Binder design against Halomonas L-ectoine synthase

Target, L-ectoine synthase from Halomonas: MREICHERHETIRNKNNCINLKTASFTSLRVVTKKYNSLFSIHDTTIYKDEILELCYRKNEEYVYIIEGEGEIYDYNTQKNYKLEPNTIYHVSENDKHRLTAKTNLRGICIFTPACRGDIEHDEDGSY

Starting minibinder: DDDSVEVLIQSDRPLTEEQRERVYELAERLLENPDSADFDFDEDFNFNIIINKDGEKRVFVFGAQ

Here is the predicted structure of the unmutated complex.
Amino acid sequence: MREICHERHETIRNKNNCINLKTASFTSLRVVTKKYNSLFSIHDTTIYKDEILELCYRKNEEYVYIIEGEGEIYDYNTQKNYKLEPNTIYHVSENDKHRLTAKTNLRGICIFTPACRGDIEHDEDGSY
Amino acid sequence: DDDSVEVLIQSDRPLTEEQRERVYELAERLLENPDSADFDFDEDFNFNIIINKDGEKRVFVFGAQ
Repeated sequence: MREICHERHETIRNKNNCINLKTASFTSLRVVTKKYNSLFSIHDTTIYKDEILELCYRKNEEYVYIIEGEGEIYDYNTQKNYKLEPNTIYHVSENDKHRLTAKTNLRGICIFTPACRGDIEHDEDGSY
Repeated sequence: DDDSVEVLIQSDRPLTEEQRERVYELAERLLENPDSADFDFDEDFNFNIIINKDGEKRVFVFGAQ
């Protein structure tokens, strides 16, 4: 039996479903994962003010809809910067290297395909 | 590595010794050239490399988080 999910975002947010990095540059609440047998994953991600992320997704593409904040995305392929602000959408394909710069806390709804795995383990400390 | 350089690796699963060495090699390349366009890393696990060098933090994200 399939149920319509309501208030799910509130429940998920209250359940430590966010990835919490030791030097936390962002939080990511995994709203829809591969465990739903979906073709997509959906994350609610906030990049903290002044953070700079260098990104390259080797096995997924991503669509991001910006809902809060301001920042920039730099496209290494074309060497162009684009402003990010509420109601901006951008798309990156597999292996598209890009850089995100958060001028404020920058929040977006991130849609990945194929769906991301829902079981992440983190190795801490780079002393390996 | 000695002078105000810290490297943190986070991954979505425990890494084998071979995988760990490849990630460290990538981290070393990023320390030398953080703006490199060549992310020639072919692995099927997700990971982040966080480099703090001389008080500046760079976060490299490999894979959907």

All structures and binding outcomes here are computed predictions, not measurements.

The first variant is K57R. Binder Lys57, on strand 3, hydrogen bonds to target Ser25 and forms a salt bridge with Glu51. The variant ranks about level with the starting design, which remains the baseline. Arginine keeps both interactions and also packs against Glu51, so either positive side chain seems to serve.

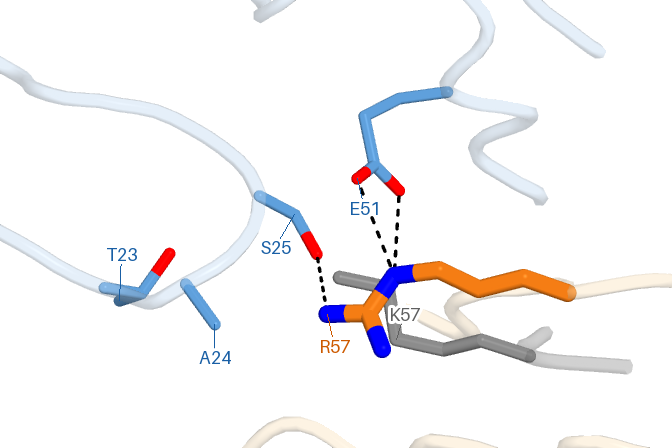
K57R, with the old side chain gray, the new one orange, and target Thr23, Ala24, Ser25 and Glu51 blue. These views use one predicted model apiece and draw its polar contacts as dashes; the text counts only contacts that most of the models share.

Next come two loop substitutions, F41L and Q65S. Binder Phe41 makes a backbone hydrogen bond to target Arg58, while binder Gln65 rests on target Phe26 and makes backbone hydrogen bonds to Ser28 and His43. The pair ranks worse and is dropped. The model cannot place this binder reliably. Smaller side chains may support the loops less well, but neither substitution can be singled out.

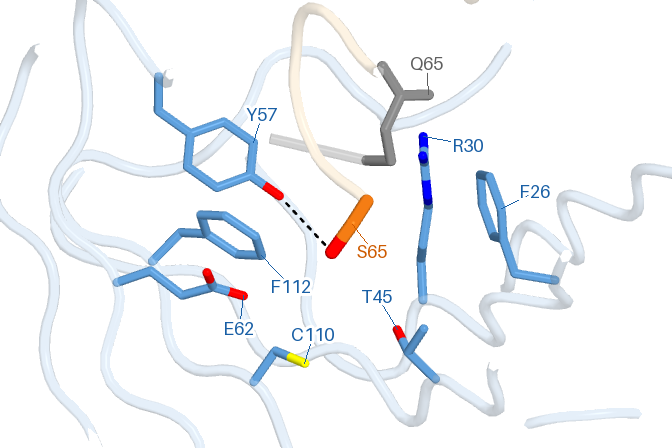
Q65S, with target residues including Phe26, Arg30, Tyr57 and Phe112.

Q10E changes a glutamine on binder strand 1 that has no consistent target contact. By the model, this variant is more likely to bind, and it becomes the baseline. The pose shifts, Glu10 packs against target Thr23, and binder Val61 gains contact with target Leu53. The new charge forms no salt bridge, so the benefit may come from how the binder is seated.

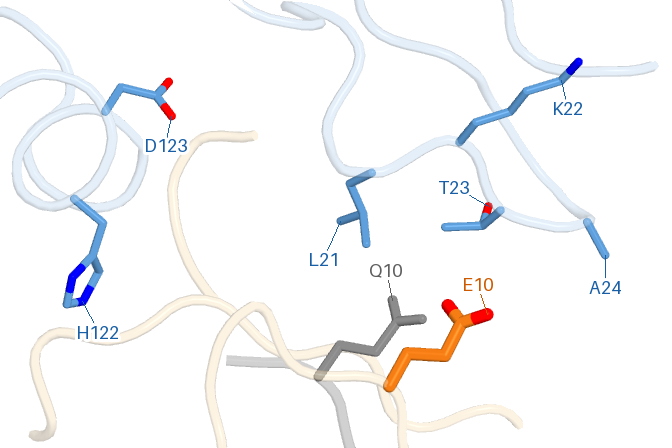
Q10E, with target residues including Leu21, Lys22, Thr23 and Ala24.

A64P replaces a binder loop alanine lying against target Tyr57, Asn60 and Phe112. It ranks worse, so alanine stays. Proline trades Tyr57 for target Cys116, and neighboring binder Gln65 loses contact with target Leu21. The ring restricts the backbone, which may keep the binder's tail from settling.

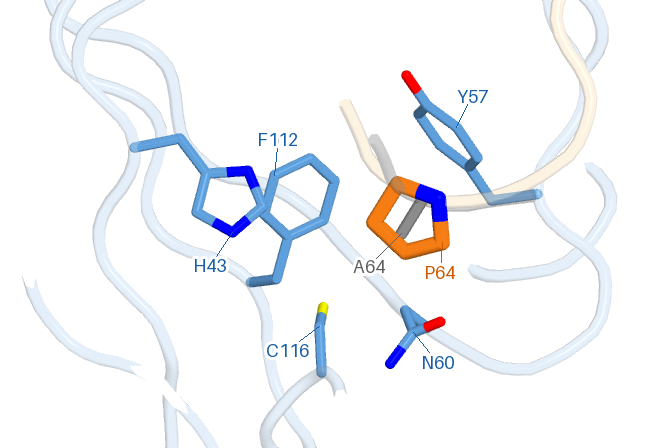
A64P among target His43, Tyr57, Asn60, Phe112 and Cys116.

F45V shrinks a binder loop residue with no lasting hold on the target. The ranking hardly moves, and the baseline stands. Valine finds no partner either, suggesting that the aromatic ring adds little to this interface.

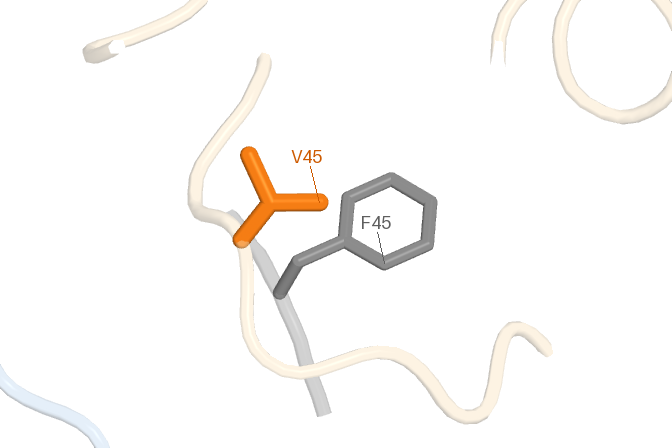
F45V, with no target residue close enough to draw.

R58L and G63S are tried together. Binder Arg58, on strand 3, forms a salt bridge with target Glu54 but sits near the like charge of target Arg99. Binder Gly63, in the final loop, grazes target Tyr57. The variant ranks far worse and is discarded. No dependable pose emerges. Losing the salt bridge or glycine's backbone freedom could be responsible, and this pair cannot separate the two.

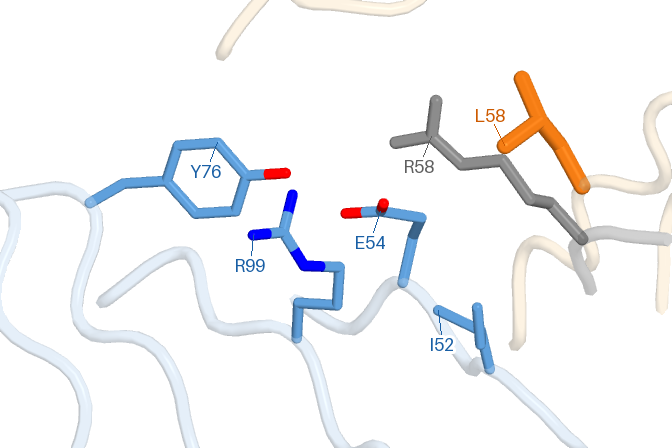
R58L near target Ile52, Glu54, Tyr76 and Arg99.

F39W enlarges a binder loop residue that has no steady target contact in the current baseline. The model finds it less likely to bind, and phenylalanine is retained. Tryptophan lies against target Glu54, Leu55 and Cys56 and makes a backbone hydrogen bond to target Arg58, while binder Asp42 gains a salt bridge with target Lys59. These added contacts do not explain the decline.

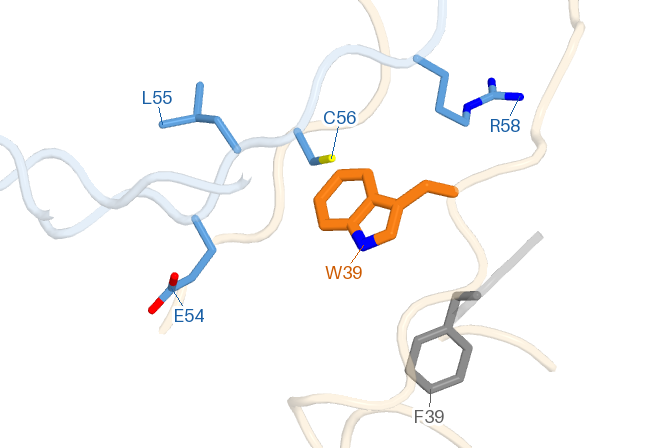
F39W by target Glu54, Leu55, Cys56 and Arg58, with the old binder laid onto the new pose.

K57M replaces the binder lysine that hydrogen bonds to target Ser25 and meets Glu51 through both packing and a salt bridge. It ranks far worse and is set aside. The pose becomes uncertain. Methionine has similar reach but no charge or hydrogen bond donor. Since arginine is tolerated, those features are probably what this site needs.

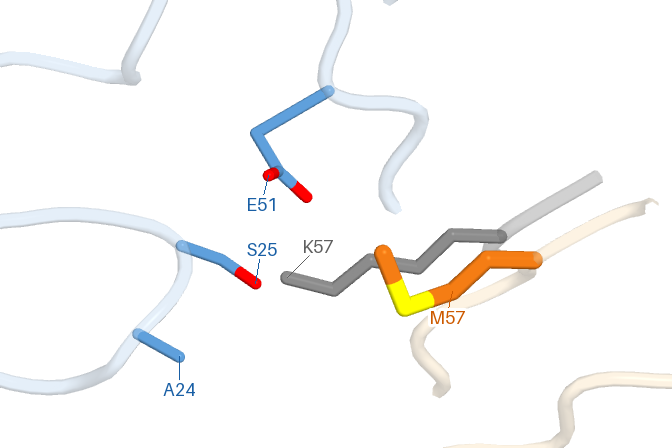
K57M beside target Ala24, Ser25 and Glu51.

D1G removes the binder's first side chain, which has no regular partner on the target. The variant ranks about the same and is not carried forward. Glycine also stays free of the target, and a new backbone hydrogen bond between binder Asp44 and target Arg117 brings no evident benefit.

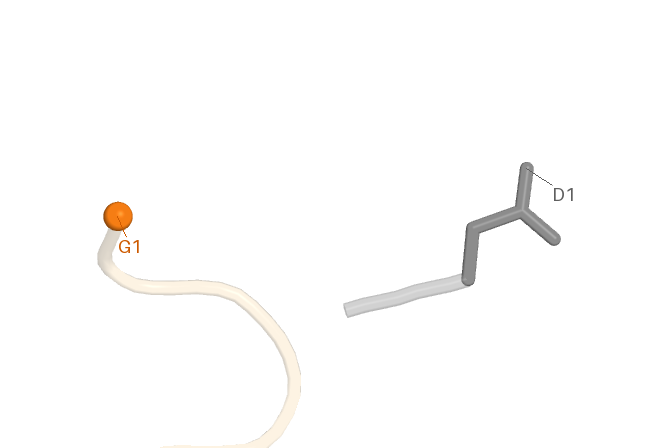
D1G, with the old binder laid onto the new pose and no target residue near enough to draw.

R58I exchanges the binder arginine that pairs with target Glu54 near Arg99. The ranking is essentially unchanged, and arginine stays. Isoleucine only brushes target Ile52 and Glu54, so the salt bridge appears dispensable. Relief of the repulsion from Arg99, or isoleucine's preference for strands, may offset its loss.

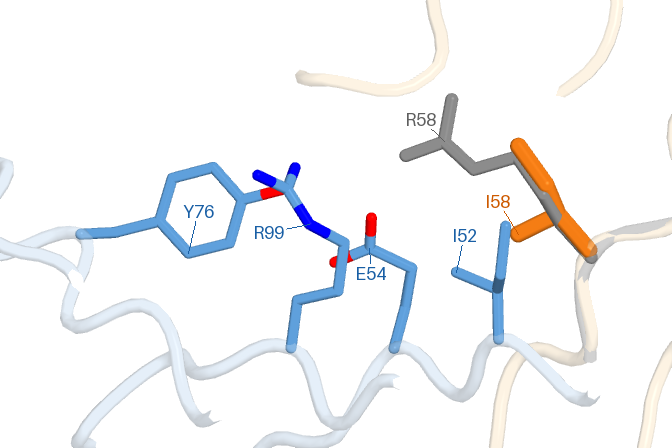
R58I near target Ile52, Glu54, Tyr76 and Arg99.

S36Y and R58Y introduce two tyrosines. Binder Ser36, in a loop, makes a backbone hydrogen bond to target Lys97, and binder Arg58 pairs with target Glu54. By the model the variant is far less likely to bind, and it is dropped. It has no reliable placement. One or both rings may be too bulky, though neither is tested alone.

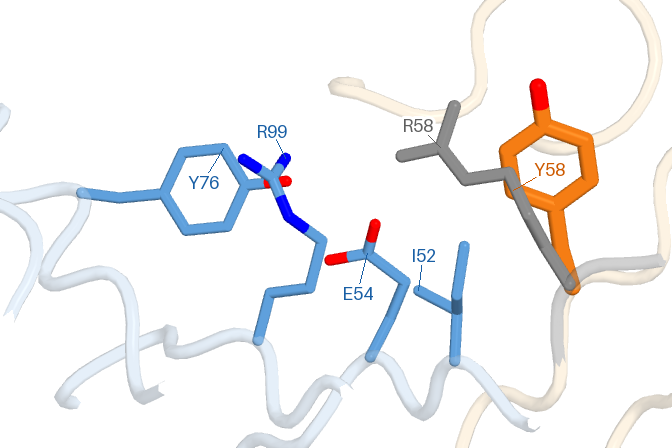
R58Y near target Ile52, Glu54, Tyr76 and Arg99.

A64V adds branching where binder Ala64 meets target Tyr57, Asn60 and Phe112. This ranks worse, leaving the baseline in place. Valine keeps Tyr57 and Phe112 but exchanges Asn60 for target Cys116. With proline also ranking worse, the site seems to suit a small residue.

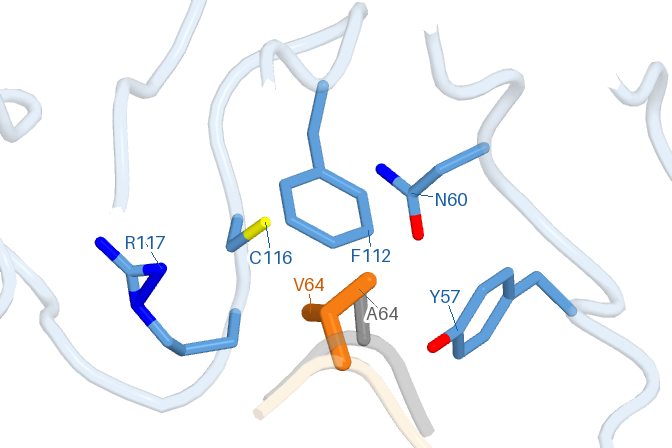
A64V among target Tyr57, Asn60, Phe112, Cys116 and Arg117.

The next variant combines E10T and N46S. Binder Glu10 rests on target Thr23, whereas binder Asn46, in a loop, has no persistent contact. The combination ranks worse and is not kept. The pose shifts, and neither new residue engages the target. Losing the Thr23 contact is a plausible cause, although N46S may contribute.

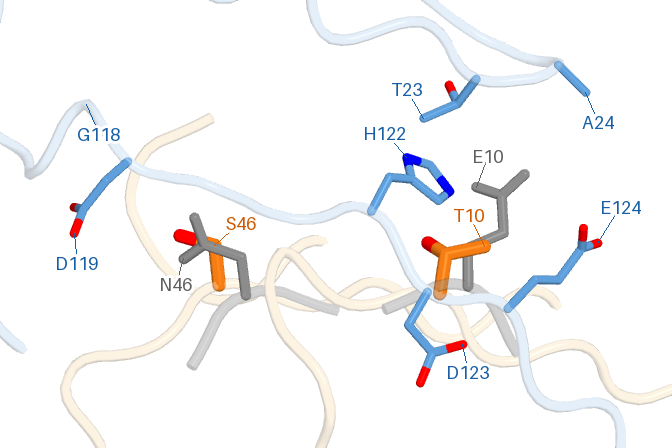
E10T and N46S, with target residues including Thr23, Ala24, Asp119 and His122.

D12E lengthens a binder loop aspartate that makes no steady contact. It ranks better and joins Q10E in the baseline. Glu12 packs against target Leu21 and forms a salt bridge with target Arg30. The charge is unchanged, so the extra methylene group probably supplies the reach that aspartate lacks.

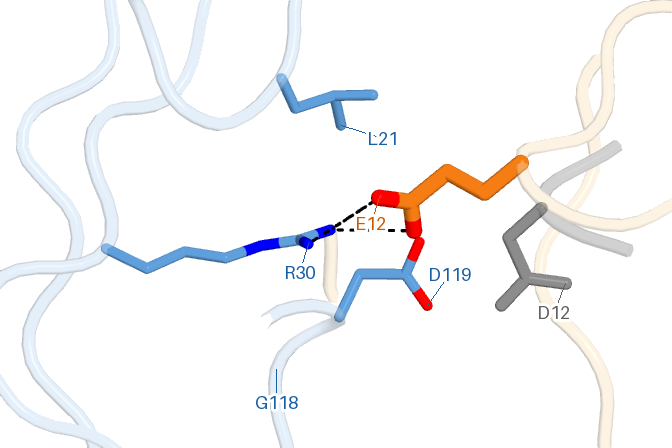
D12E beside target Leu21, Arg30, Gly118 and Asp119.

V59F alters strand 3, where binder Val59 packs against target Leu53 and pairs its backbone with those of Ile52 and Glu54. The variant ranks far worse, so valine stays. Phenylalanine keeps these contacts and adds target Thr23, Ser25 and Phe26, but the pose shifts. Binder Glu10 loses its Thr23 contact and its hydrogen bond to the target Ala24 backbone, and binder Glu12 leaves target Leu21. The ring seems to displace these useful contacts, and a new salt bridge from binder Asp35 to target Arg99 does not compensate.

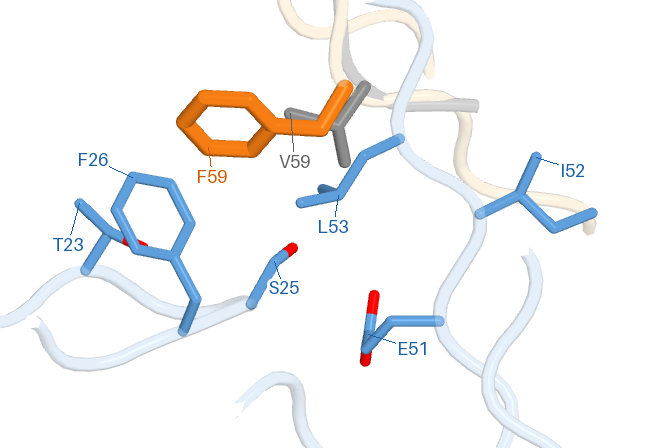
V59F among target Thr23, Ser25, Phe26, Glu51, Ile52 and Leu53.

R58M replaces the binder's positive charge near target Glu54 and Arg99 with a flexible, neutral chain. The model rates it about as likely to bind, and the baseline holds. Methionine makes no stable contact, binder Val59 loses its backbone bond to target Ile52, and binder Ala64 leaves target Tyr57. As with isoleucine, removing a repulsion may balance the losses.

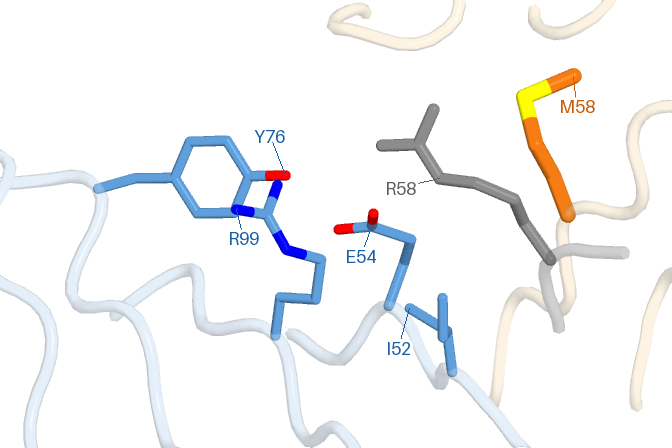
R58M near target Ile52, Glu54, Tyr76 and Arg99.

F45V and K57R now come together. Binder Phe45 has no steady target contact, and in this baseline binder Lys57 has only its salt bridge to target Glu51. The pair ranks better and is adopted. Val45 stays unengaged, while binder Arg57 keeps the bridge, packs against Glu51 and hydrogen bonds to target Ser25. Binder Arg13 and Val59 gain packing with target Asp119 and Ser25, respectively. Arginine's broad charged group may hold two partners more easily. Yet each substitution alone made little difference on an earlier baseline, so the gain may depend on their combination or on the glutamates now present.

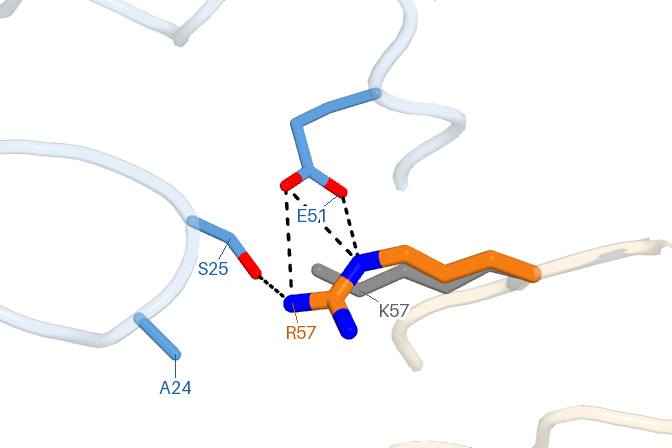
K57R beside target Ala24, Ser25 and Glu51.

E12D and D35E change the lengths of two acidic loop residues. Binder Glu12 forms a salt bridge with target Arg30 and touches Leu21 and the like-charged Asp119. Binder Asp35 makes a backbone hydrogen bond to target Lys97 and lies near the negative charge of Glu54. The variant ranks worse and is dropped. Asp12 loses hold of the target, while Glu35 keeps the Lys97 bond and reaches target Tyr76. Binder Arg13 and Arg58 stop packing against target Asp119 and Glu54, respectively. The earlier D12E result points to shortening at position 12 as the likely cost, though the effect of D35E is not isolated.

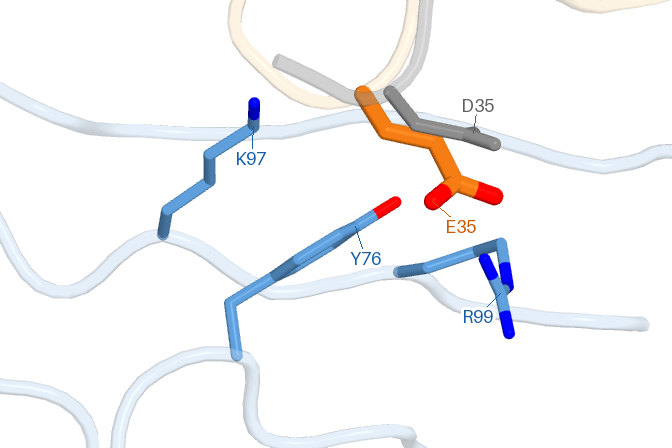
D35E near target Tyr76, Lys97 and Arg99.

The best design overall carries Q10E, D12E, F45V and K57R. It ranks far better than the start, and its interface is predicted with confidence.

Final sequence: DDDSVEVLIESERPLTEEQRERVYELAERLLENPDSADFDFDEDVNFNIIINKDGERRVFVFGAQ

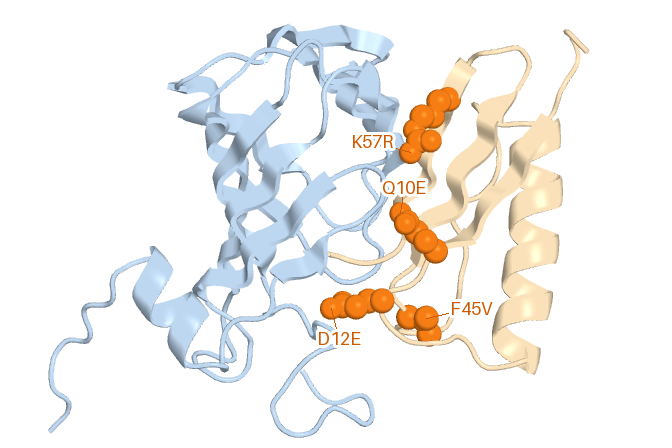
The final complex, with the target pale blue, the binder pale orange and side chains that differ from the start as orange spheres.

The predictions favor a binder whose strand 3 pairs with the backbone of target Ile52 and Glu54, with compact hydrophobic residues, Val59 and Val61, covering target Leu53 and Leu55. Binder position 57 needs a positive hydrogen bond donor for target Glu51 and Ser25, arginine in the best design. Glutamate is favored at binder position 10, against target Thr23 and Ala24, and at position 12, where it reaches target Leu21 and Arg30. Around these, binder Phe39 lies on target Glu54 through Cys56 and Lys97, a small Ala64 fits against target Tyr57 and Phe112, and binder Gln65 meets target Leu21, Phe26, Ser28 and His43.

The predictions disfavor neutral methionine at binder position 57, a shorter acid at 12, and larger residues at 39, 59 or 64, even when they add contacts. Position 58 tolerates isoleucine or methionine, while leucine and tyrosine were tried only in pairs that rank far worse. Overall, the model prefers side chains that reach nearby partners without crowding the paired strand.